# A nanobody against the helix and strand of an ACT domain

The starting design is a 115-residue nanobody that sits across a helix and a neighbouring strand of an ACT domain-containing protein from Oscillibacter sp. Every outcome here is a prediction, drawn from computed models of the complex rather than from measurement.

Target: MVQPFNNMRSGRIITFYSLLKDKPGVLSTVLSLFAASGANILTINQSIPTNGCAAVTISAETSDMTVALDEMVERIISEREIIKFEILAG

Starting nanobody: EVQLVESGGGLVQTGDSLRLSCAASGSILSNNLVAWFRQAPGKQRELVARVWSSGSIDYADFAKVRFTISRDTAKQTVYLQMSSLRPEDTAVYYCAVDYRGWKYWGQGTQVTVSS

A model of the two together, with the target as the first chain:
């Protein structure tokens, strides 16, 4: 009975959109906040920076998070260099 | 439309107190995150104080004893009460509000503390 455990490991996968200032350390700060919240990052896709800003899409497994999803979102957008941060629908 | 307007800055002397206000347009203030930052000439903008949606408050070390952040949702205004001002507090002070996934900034108000 191996297949049921694979489904449990998938849990809840959520995709996030962020708009960051294109400065050293900004993305790593965001990723650290995901990790501190117990979110397991699956993918990171960063656009080519335009007008000093970069769009970054992050998908993460969230079923084992140690903080509420909205608390993680708030901590991320509270950072000075974050312009936008939101959960993508669909 | 989201607009934030800081006021209350000015020229004061060391040891004075000053209250900054940040008026928010419409009804955007509720339990959302609000903050004050400051930027001295040639330096990066730095956090002064922040109120989380939970109501918890963070202060920078330099502000912990001397400054108080508050908000009044009825007036749609965020305040920064500053006391025991020093020349190193000289900066442009900005309010910030996180609303519907975006961070908004005011244009800032100048505080100048003379010795």
């Amino acid at each position: 009975m191996v297949q049921p455990f694979n489904n449990m490991r998938s849990g809840r996968i959520i995709t996030f959109y962020s708009l960051l200032k294109d400065k050293p350390g900004v993305l790593s700060t965001v990723l650290s906040l995901f990790a501190a919240s117990g979110a397991n990052i699956l993918t990171i896709n960063q656009s080519i920076p335009t007008n000093g800003c970069a769009a970054v899409t992050i998908s993460a497994e969230t079923s084992d998070m140690t903080v509420a999803l909205d608390e993680m979102v708030e901590r991320i957008i509270s950072e000075r260099e974050i312009i936008k941060f939101e959960i993508l629908a669909g | 439309e989201v607009q934030l307007v800081e006021s209350g800055g000015g020229l004061v002397q060391t040891g004075d107190s000053l209250r900054l206000s940040c008026a928010a347009s419409g009804s955007i203030l509720s339990n959302n995150l609000v903050a004050w930052f400051r930027q001295a000439p040639g330096k990066q903008r730095e956090l002064v104080a922040r109120v989380w949606s939970s109501g918890s408050i963070d202060y920078a070390d330099f502000a912990k004893v001397r400054f108080t952040i508050s908000r009044d949702t009825a007036k749609q205004t965020v305040y920064l009460q500053m006391s025991s001002l020093r020349p190193e507090d000289t900066a442009v002070y900005y309010c910030a509000v996180d609303y519907r996934g975006w961070k908004y900034w005011g244009q800032g108000t100048q505080v100048t503390v003379s010795s």

Residues are numbered sequentially along each chain, without an antibody numbering scheme. On the target's helix, the binder's L33 (CDR1) and R50 and W52 (CDR2) gather around E74, R75 and S78, while its S53 hydrogen-bonds to E74. Framework residues F37, Q44 and R45 meet R80 in the target's adjoining loop.

CDR3 runs along the strand, with the backbones of G101 and K103 pairing with the target's F85 and I83. Between them, W102 lies against the target's L19, I83 and K84. The binder's D98 and K103 also reach back to I77 on the helix.

## The helix face and its junction with the strand

The L33F+W52F+D98Y mutant ranks better than the start. The binder's F33 keeps the target's E74 and trades S78 for I77, while F52 keeps E74 and R75 and trades S78 for E71. Where D98 touched only I77, Y98 also covers V73 and F85 and hydrogen-bonds to the F85 backbone.

An aromatic ring plausibly suits that hydrophobic patch better than a carboxylate, though the credit cannot be divided. Elsewhere, the binder's F37 gains S78, its R45 packs against R80, and its R50 comes close to the like-charged R75. All three changes carry forward in the new incumbent.

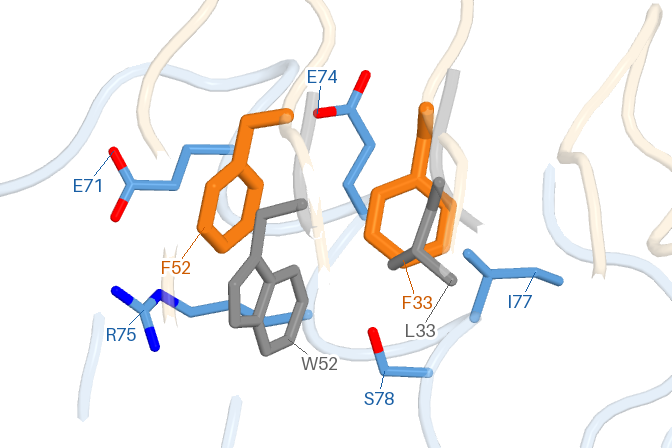
W52F and L33F beside the target's E71, E74, R75, I77 and S78, with old side chains gray, new ones orange and target residues blue. These views use one predicted model apiece and draw its polar contacts as dashes; the text goes by what most predictions agree on, which may be fewer bonds.

F33L+D58S+Y98G brings a large predicted loss, with no reliable pose to inspect. Glycine has no side chain to cover the target's V73, I77 and F85, and serine cannot keep the salt bridge from D58 in CDR2 to the target's R75. Leucine also gives up the ring at 33, so several losses may add up.

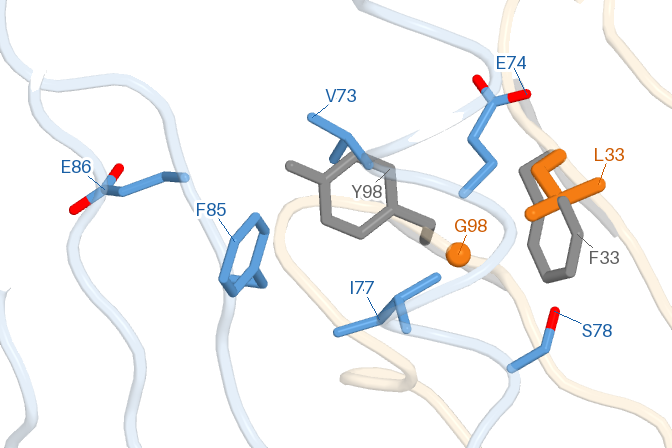
Y98G and F33L, laid onto the incumbent's pose, near the target's V73, E74, I77 and F85.

F33R+W102T ranks far worse, and its placement is uncertain. Arginine might pair with the target's E74, but it also brings charge toward the hydrophobic I77. Threonine is probably too small to replace tryptophan across L19, I83 and K84.

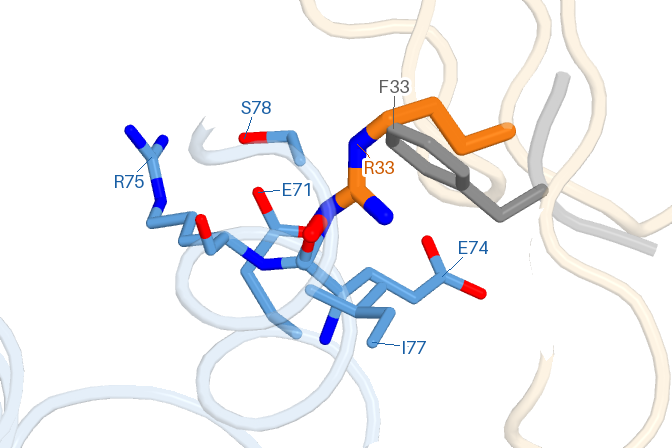
F33R beside the target's E74, I77 and S78.

With I28V+Y98L, the ranking holds about level, and the incumbent stays. Neither residue at CDR1 position 28 makes a lasting target contact. L98 keeps only the target's I77, giving up V73, F85 and the hydrogen bond. Tyrosine's extra contacts therefore look dispensable here, and a hydrophobic side chain against I77 may be enough.

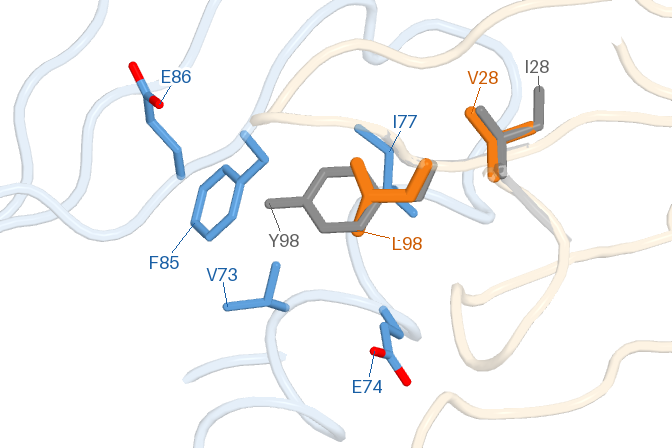
Y98L and I28V, with the target's V73, I77 and F85.

For F52R+Y98N the predicted loss is large, and the models settle on no convincing pose. F52 lay against the target's E71, E74 and R75, where arginine would find two acids but also a like charge. Asparagine puts a short polar group by I77, which may matter since leucine was tolerated there.

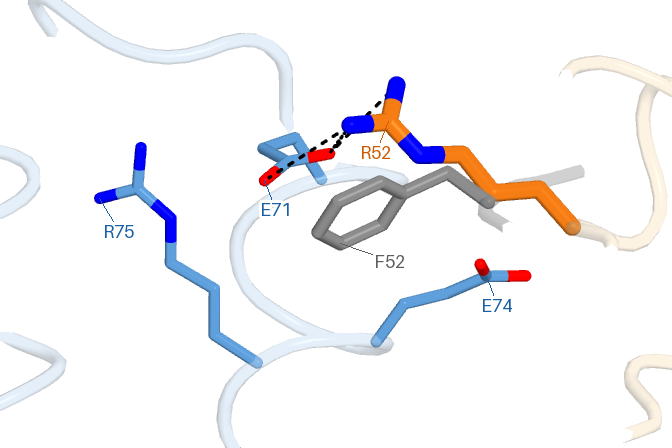
F52R beside the target's E71, E74 and R75.

## The strand edge and the CDR2 contacts

D58S+Y98L+G101L falls far below the incumbent, without a dependable pose. Y98L cost little before, so suspicion shifts to the other two changes. Serine forfeits the salt bridge to the target's R75, and leucine may crowd the spot where the binder's backbone pairs with F85.

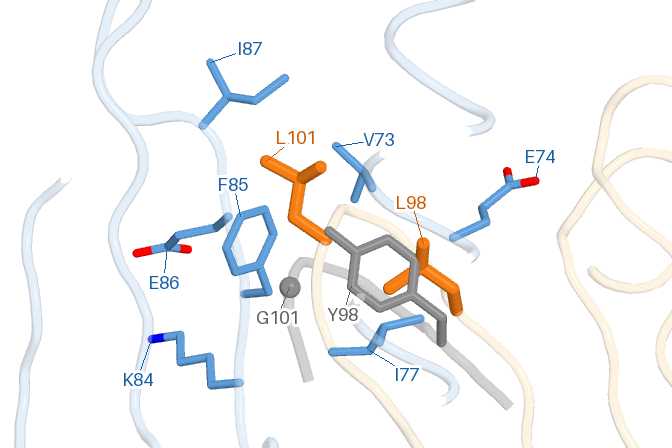
Y98L and G101L near the target's I77, K84, F85 and E86.

F52E+S53N also ranks far worse and cannot be placed with confidence. Glutamate replaces a ring with a negative charge beside the target's E71 and E74, inviting repulsion. Asparagine can donate hydrogen bonds, but its longer reach may spoil the geometry S53 had with E74.

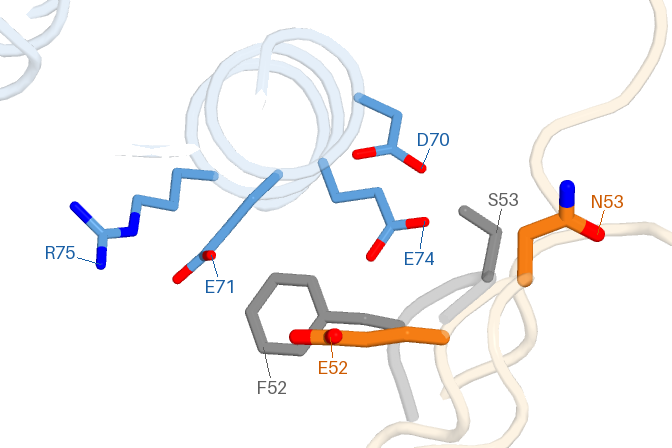
F52E and S53N beside the target's D70, E71, E74 and R75.

A large predicted loss follows F33Y+G101Y+K103F, leaving the pose unresolved. In the incumbent, K103 hydrogen-bonds to the target's backbone at I77, E79 and I82, as suits an amino group at the end of a helix. Phenylalanine has no such donor. The tyrosines add a hydroxyl near I77 and bulk beside F85, either of which could contribute.

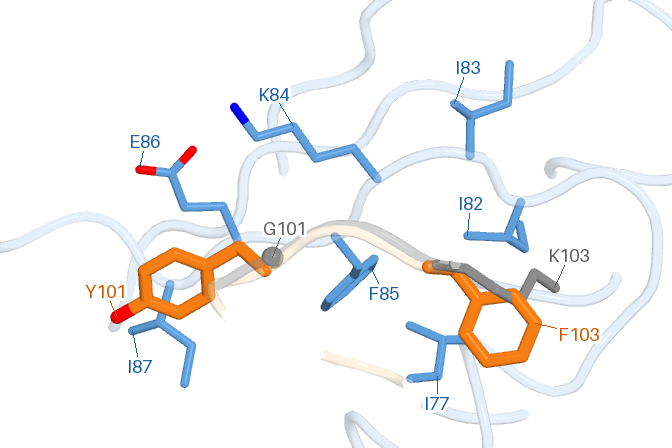
K103F and G101Y near the target's I77, I82, I83 and F85.

F52W+S53H+W102Y ranks much worse, with no trustworthy pose. Tryptophan at 52 fitted in the starting design, making the other changes likelier causes. Histidine may be too bulky for serine's bonding to the target's E74, and tyrosine offers L19, I83 and K84 a smaller ring surface.

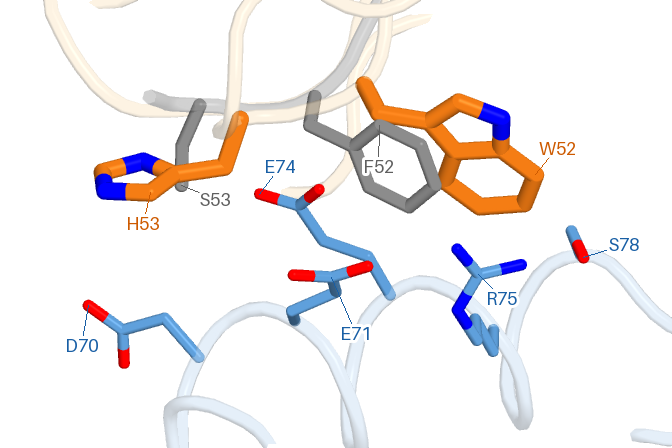
F52W and S53H beside the target's E71, E74, R75 and S78.

F33L+F52A+G101D gives a large predicted loss, although it retains a pose. L33 holds the target's E74 but loses I77, A52 only grazes E74, and the binder's D58 loses its salt bridge to R75. D101 keeps the backbone pairing with F85 and adds contact with K84 and E86, but sets its negative charge beside E86. Thinner helix packing and repulsion are both plausible costs.

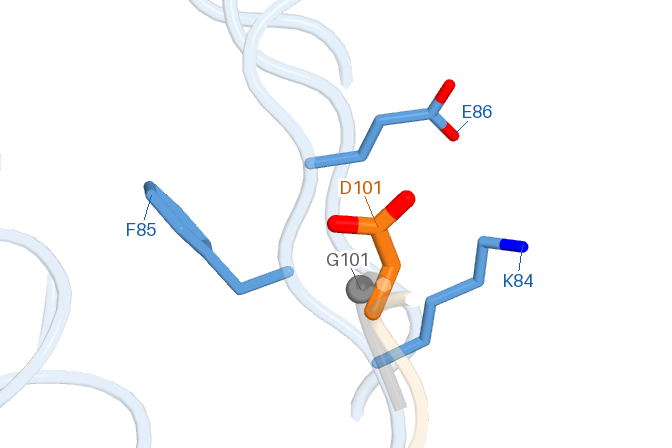
G101D beside the target's K84, F85 and E86.

The ranking drops steeply for F52W+Y98H+K103S, and no clear pose emerges. Serine is probably too short to reach the target backbone groups that K103 bonded at I77, E79 and I82. Histidine makes the contact with V73, I77 and F85 more polar, while tryptophan returns bulk to the helix face.

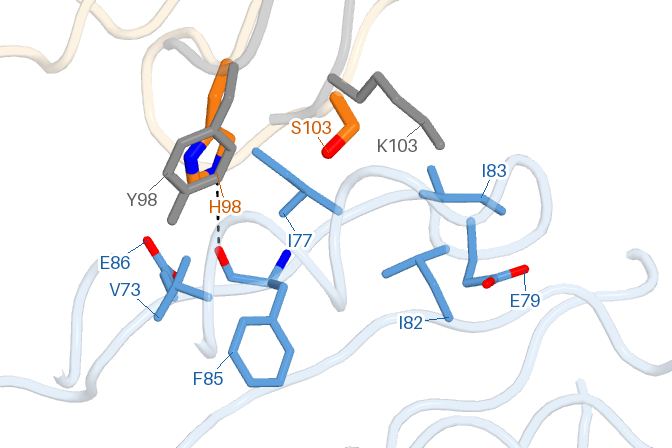
K103S and Y98H near the target's V73, I77, E79, I82 and F85.

## Across the helix and CDR3

R50D+Y98W ranks far worse, but its contacts can be read. Aspartate removes the like-charge pairing with the target's R75, yet it scarcely reaches S78, which R50 both packed against and hydrogen-bonded. W98 still covers V73, I77 and F85, without the hydrogen bond.

The binder's F37, R45 and K103 also lose their packing against S78, R80 and I77, respectively. Since L98 managed without that hydrogen bond, the shortened residue 50 or the bulk of tryptophan seems a likelier reason for this wider loosening.

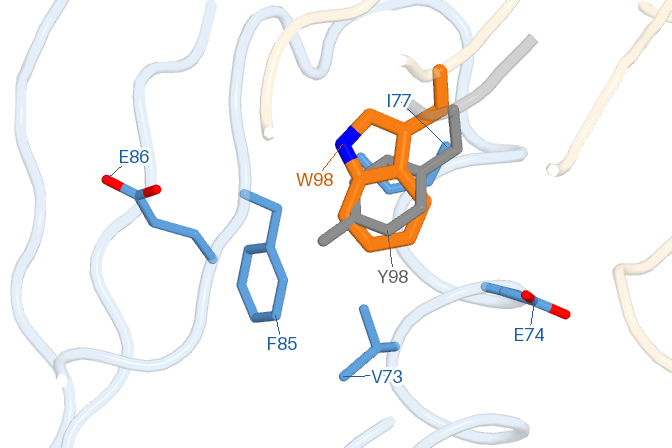
Y98W beside the target's V73, I77 and F85.

F33I+S53Q+G101R is a large predicted loss that yields no firm placement. Arginine could in principle pair with the target's E86, but K84 is nearby and the long side chain may disturb the backbone pairing. On the helix, isoleucine replaces the ring against E74 and I77, and glutamine may overshoot serine's bond to E74.

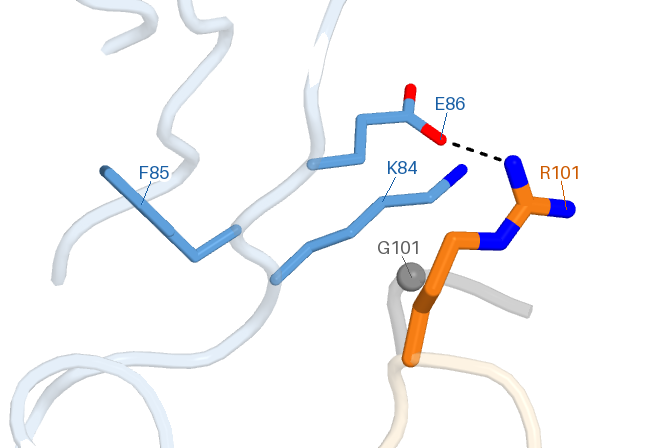
G101R beside the target's K84, F85 and E86.

F33L+F52P lands far behind the incumbent, its pose in doubt. Both rings leave the target's helix, where they covered E71, E74, R75 and I77. Leucine at 33 was compatible with a pose earlier, so proline is the stronger suspect, perhaps distorting CDR2 just before S53.

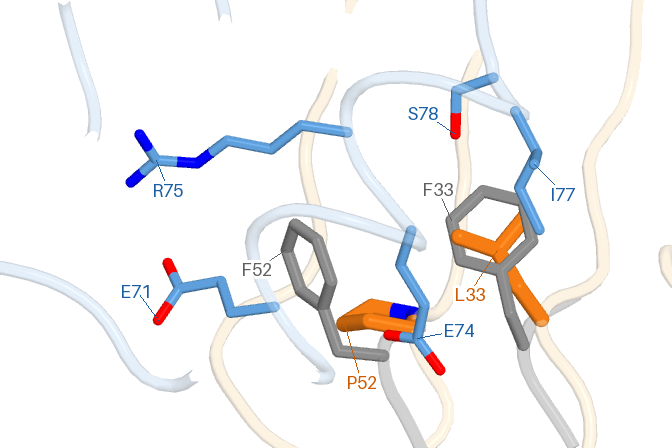
F33L and F52P beside the target's E71, E74, R75 and I77.

F52M+G101A ranks better and becomes the incumbent, carrying both changes forward. M52 lies against the target's E71 and E74 but no longer R75, and the binder's D58 loses its salt bridge to R75, so that bridge appears dispensable. A101 preserves the backbone pairing with F85 and adds packing against K84 and E86.

D101 reached the same residues, but a methyl group does so without charge. Flexible methionine may also fit the helix well, and the two effects cannot be separated.

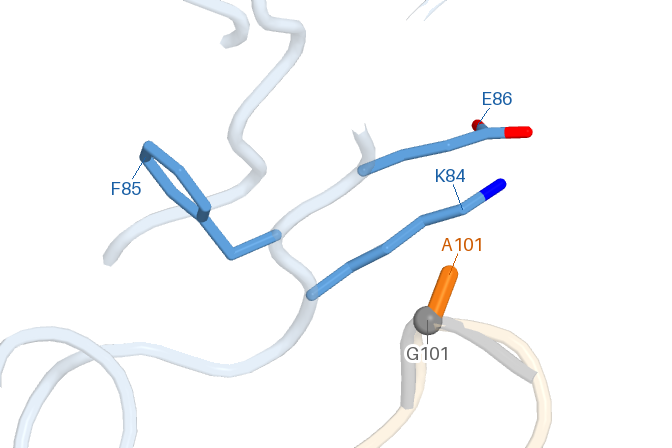
G101A beside the target's K84, F85 and E86.

Against this incumbent, F33Q+W102Y+K103Y ranks far worse and has no well-defined pose. Glutamine replaces the ring lying on the target's E74, I77 and S78. The tyrosines shrink the surface offered to L19, I83 and K84 and remove lysine's amino group from the helix end, potentially weakening three contact sites at once.

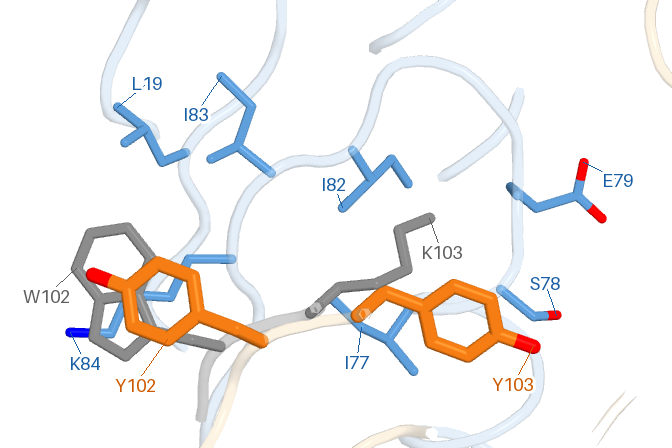
K103Y and W102Y near the target's L19, I77, E79, I82, I83 and K84.

## The whole interface

The best design overall is the starting nanobody with L33F+W52M+D98Y+G101A. It ranks far better than the start, and its interface is predicted with confidence.

Final nanobody: EVQLVESGGGLVQTGDSLRLSCAASGSILSNNFVAWFRQAPGKQRELVARVMSSGSIDYADFAKVRFTISRDTAKQTVYLQMSSLRPEDTAVYYCAVYYRAWKYWGQGTQVTVSS

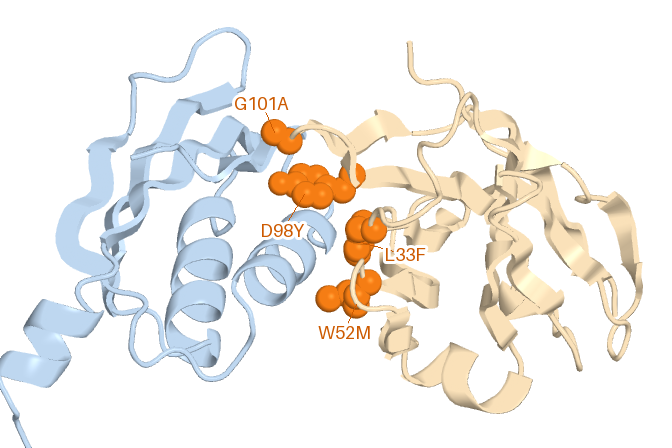
The whole final complex, with the target pale blue, the binder pale orange and side chains that differ from the start as orange spheres.

On the target's helix, the predictions favor uncharged packing: phenylalanine at binder position 33 against E74, I77 and S78, methionine at 52 against E71 and E74, and a hydrophobic residue at 98 against I77, where tyrosine and leucine fare similarly. They also favor keeping the binder's S53, R50 and Q44, which hydrogen-bond to E74, S78 and R80, respectively.

Along the strand, they favor intact backbone pairing with the target's I83 and F85, using a small neutral alanine at 101, tryptophan at 102 over L19, and lysine at 103 reaching the helix end.

Designs predicted to do poorly put charge, proline or alanine at 52, glycine or a polar residue at 98, or bulk or charge at 101, or they replace R50, S53, W102 or K103. Those changes always came in combination, so each is a caution rather than an isolated effect.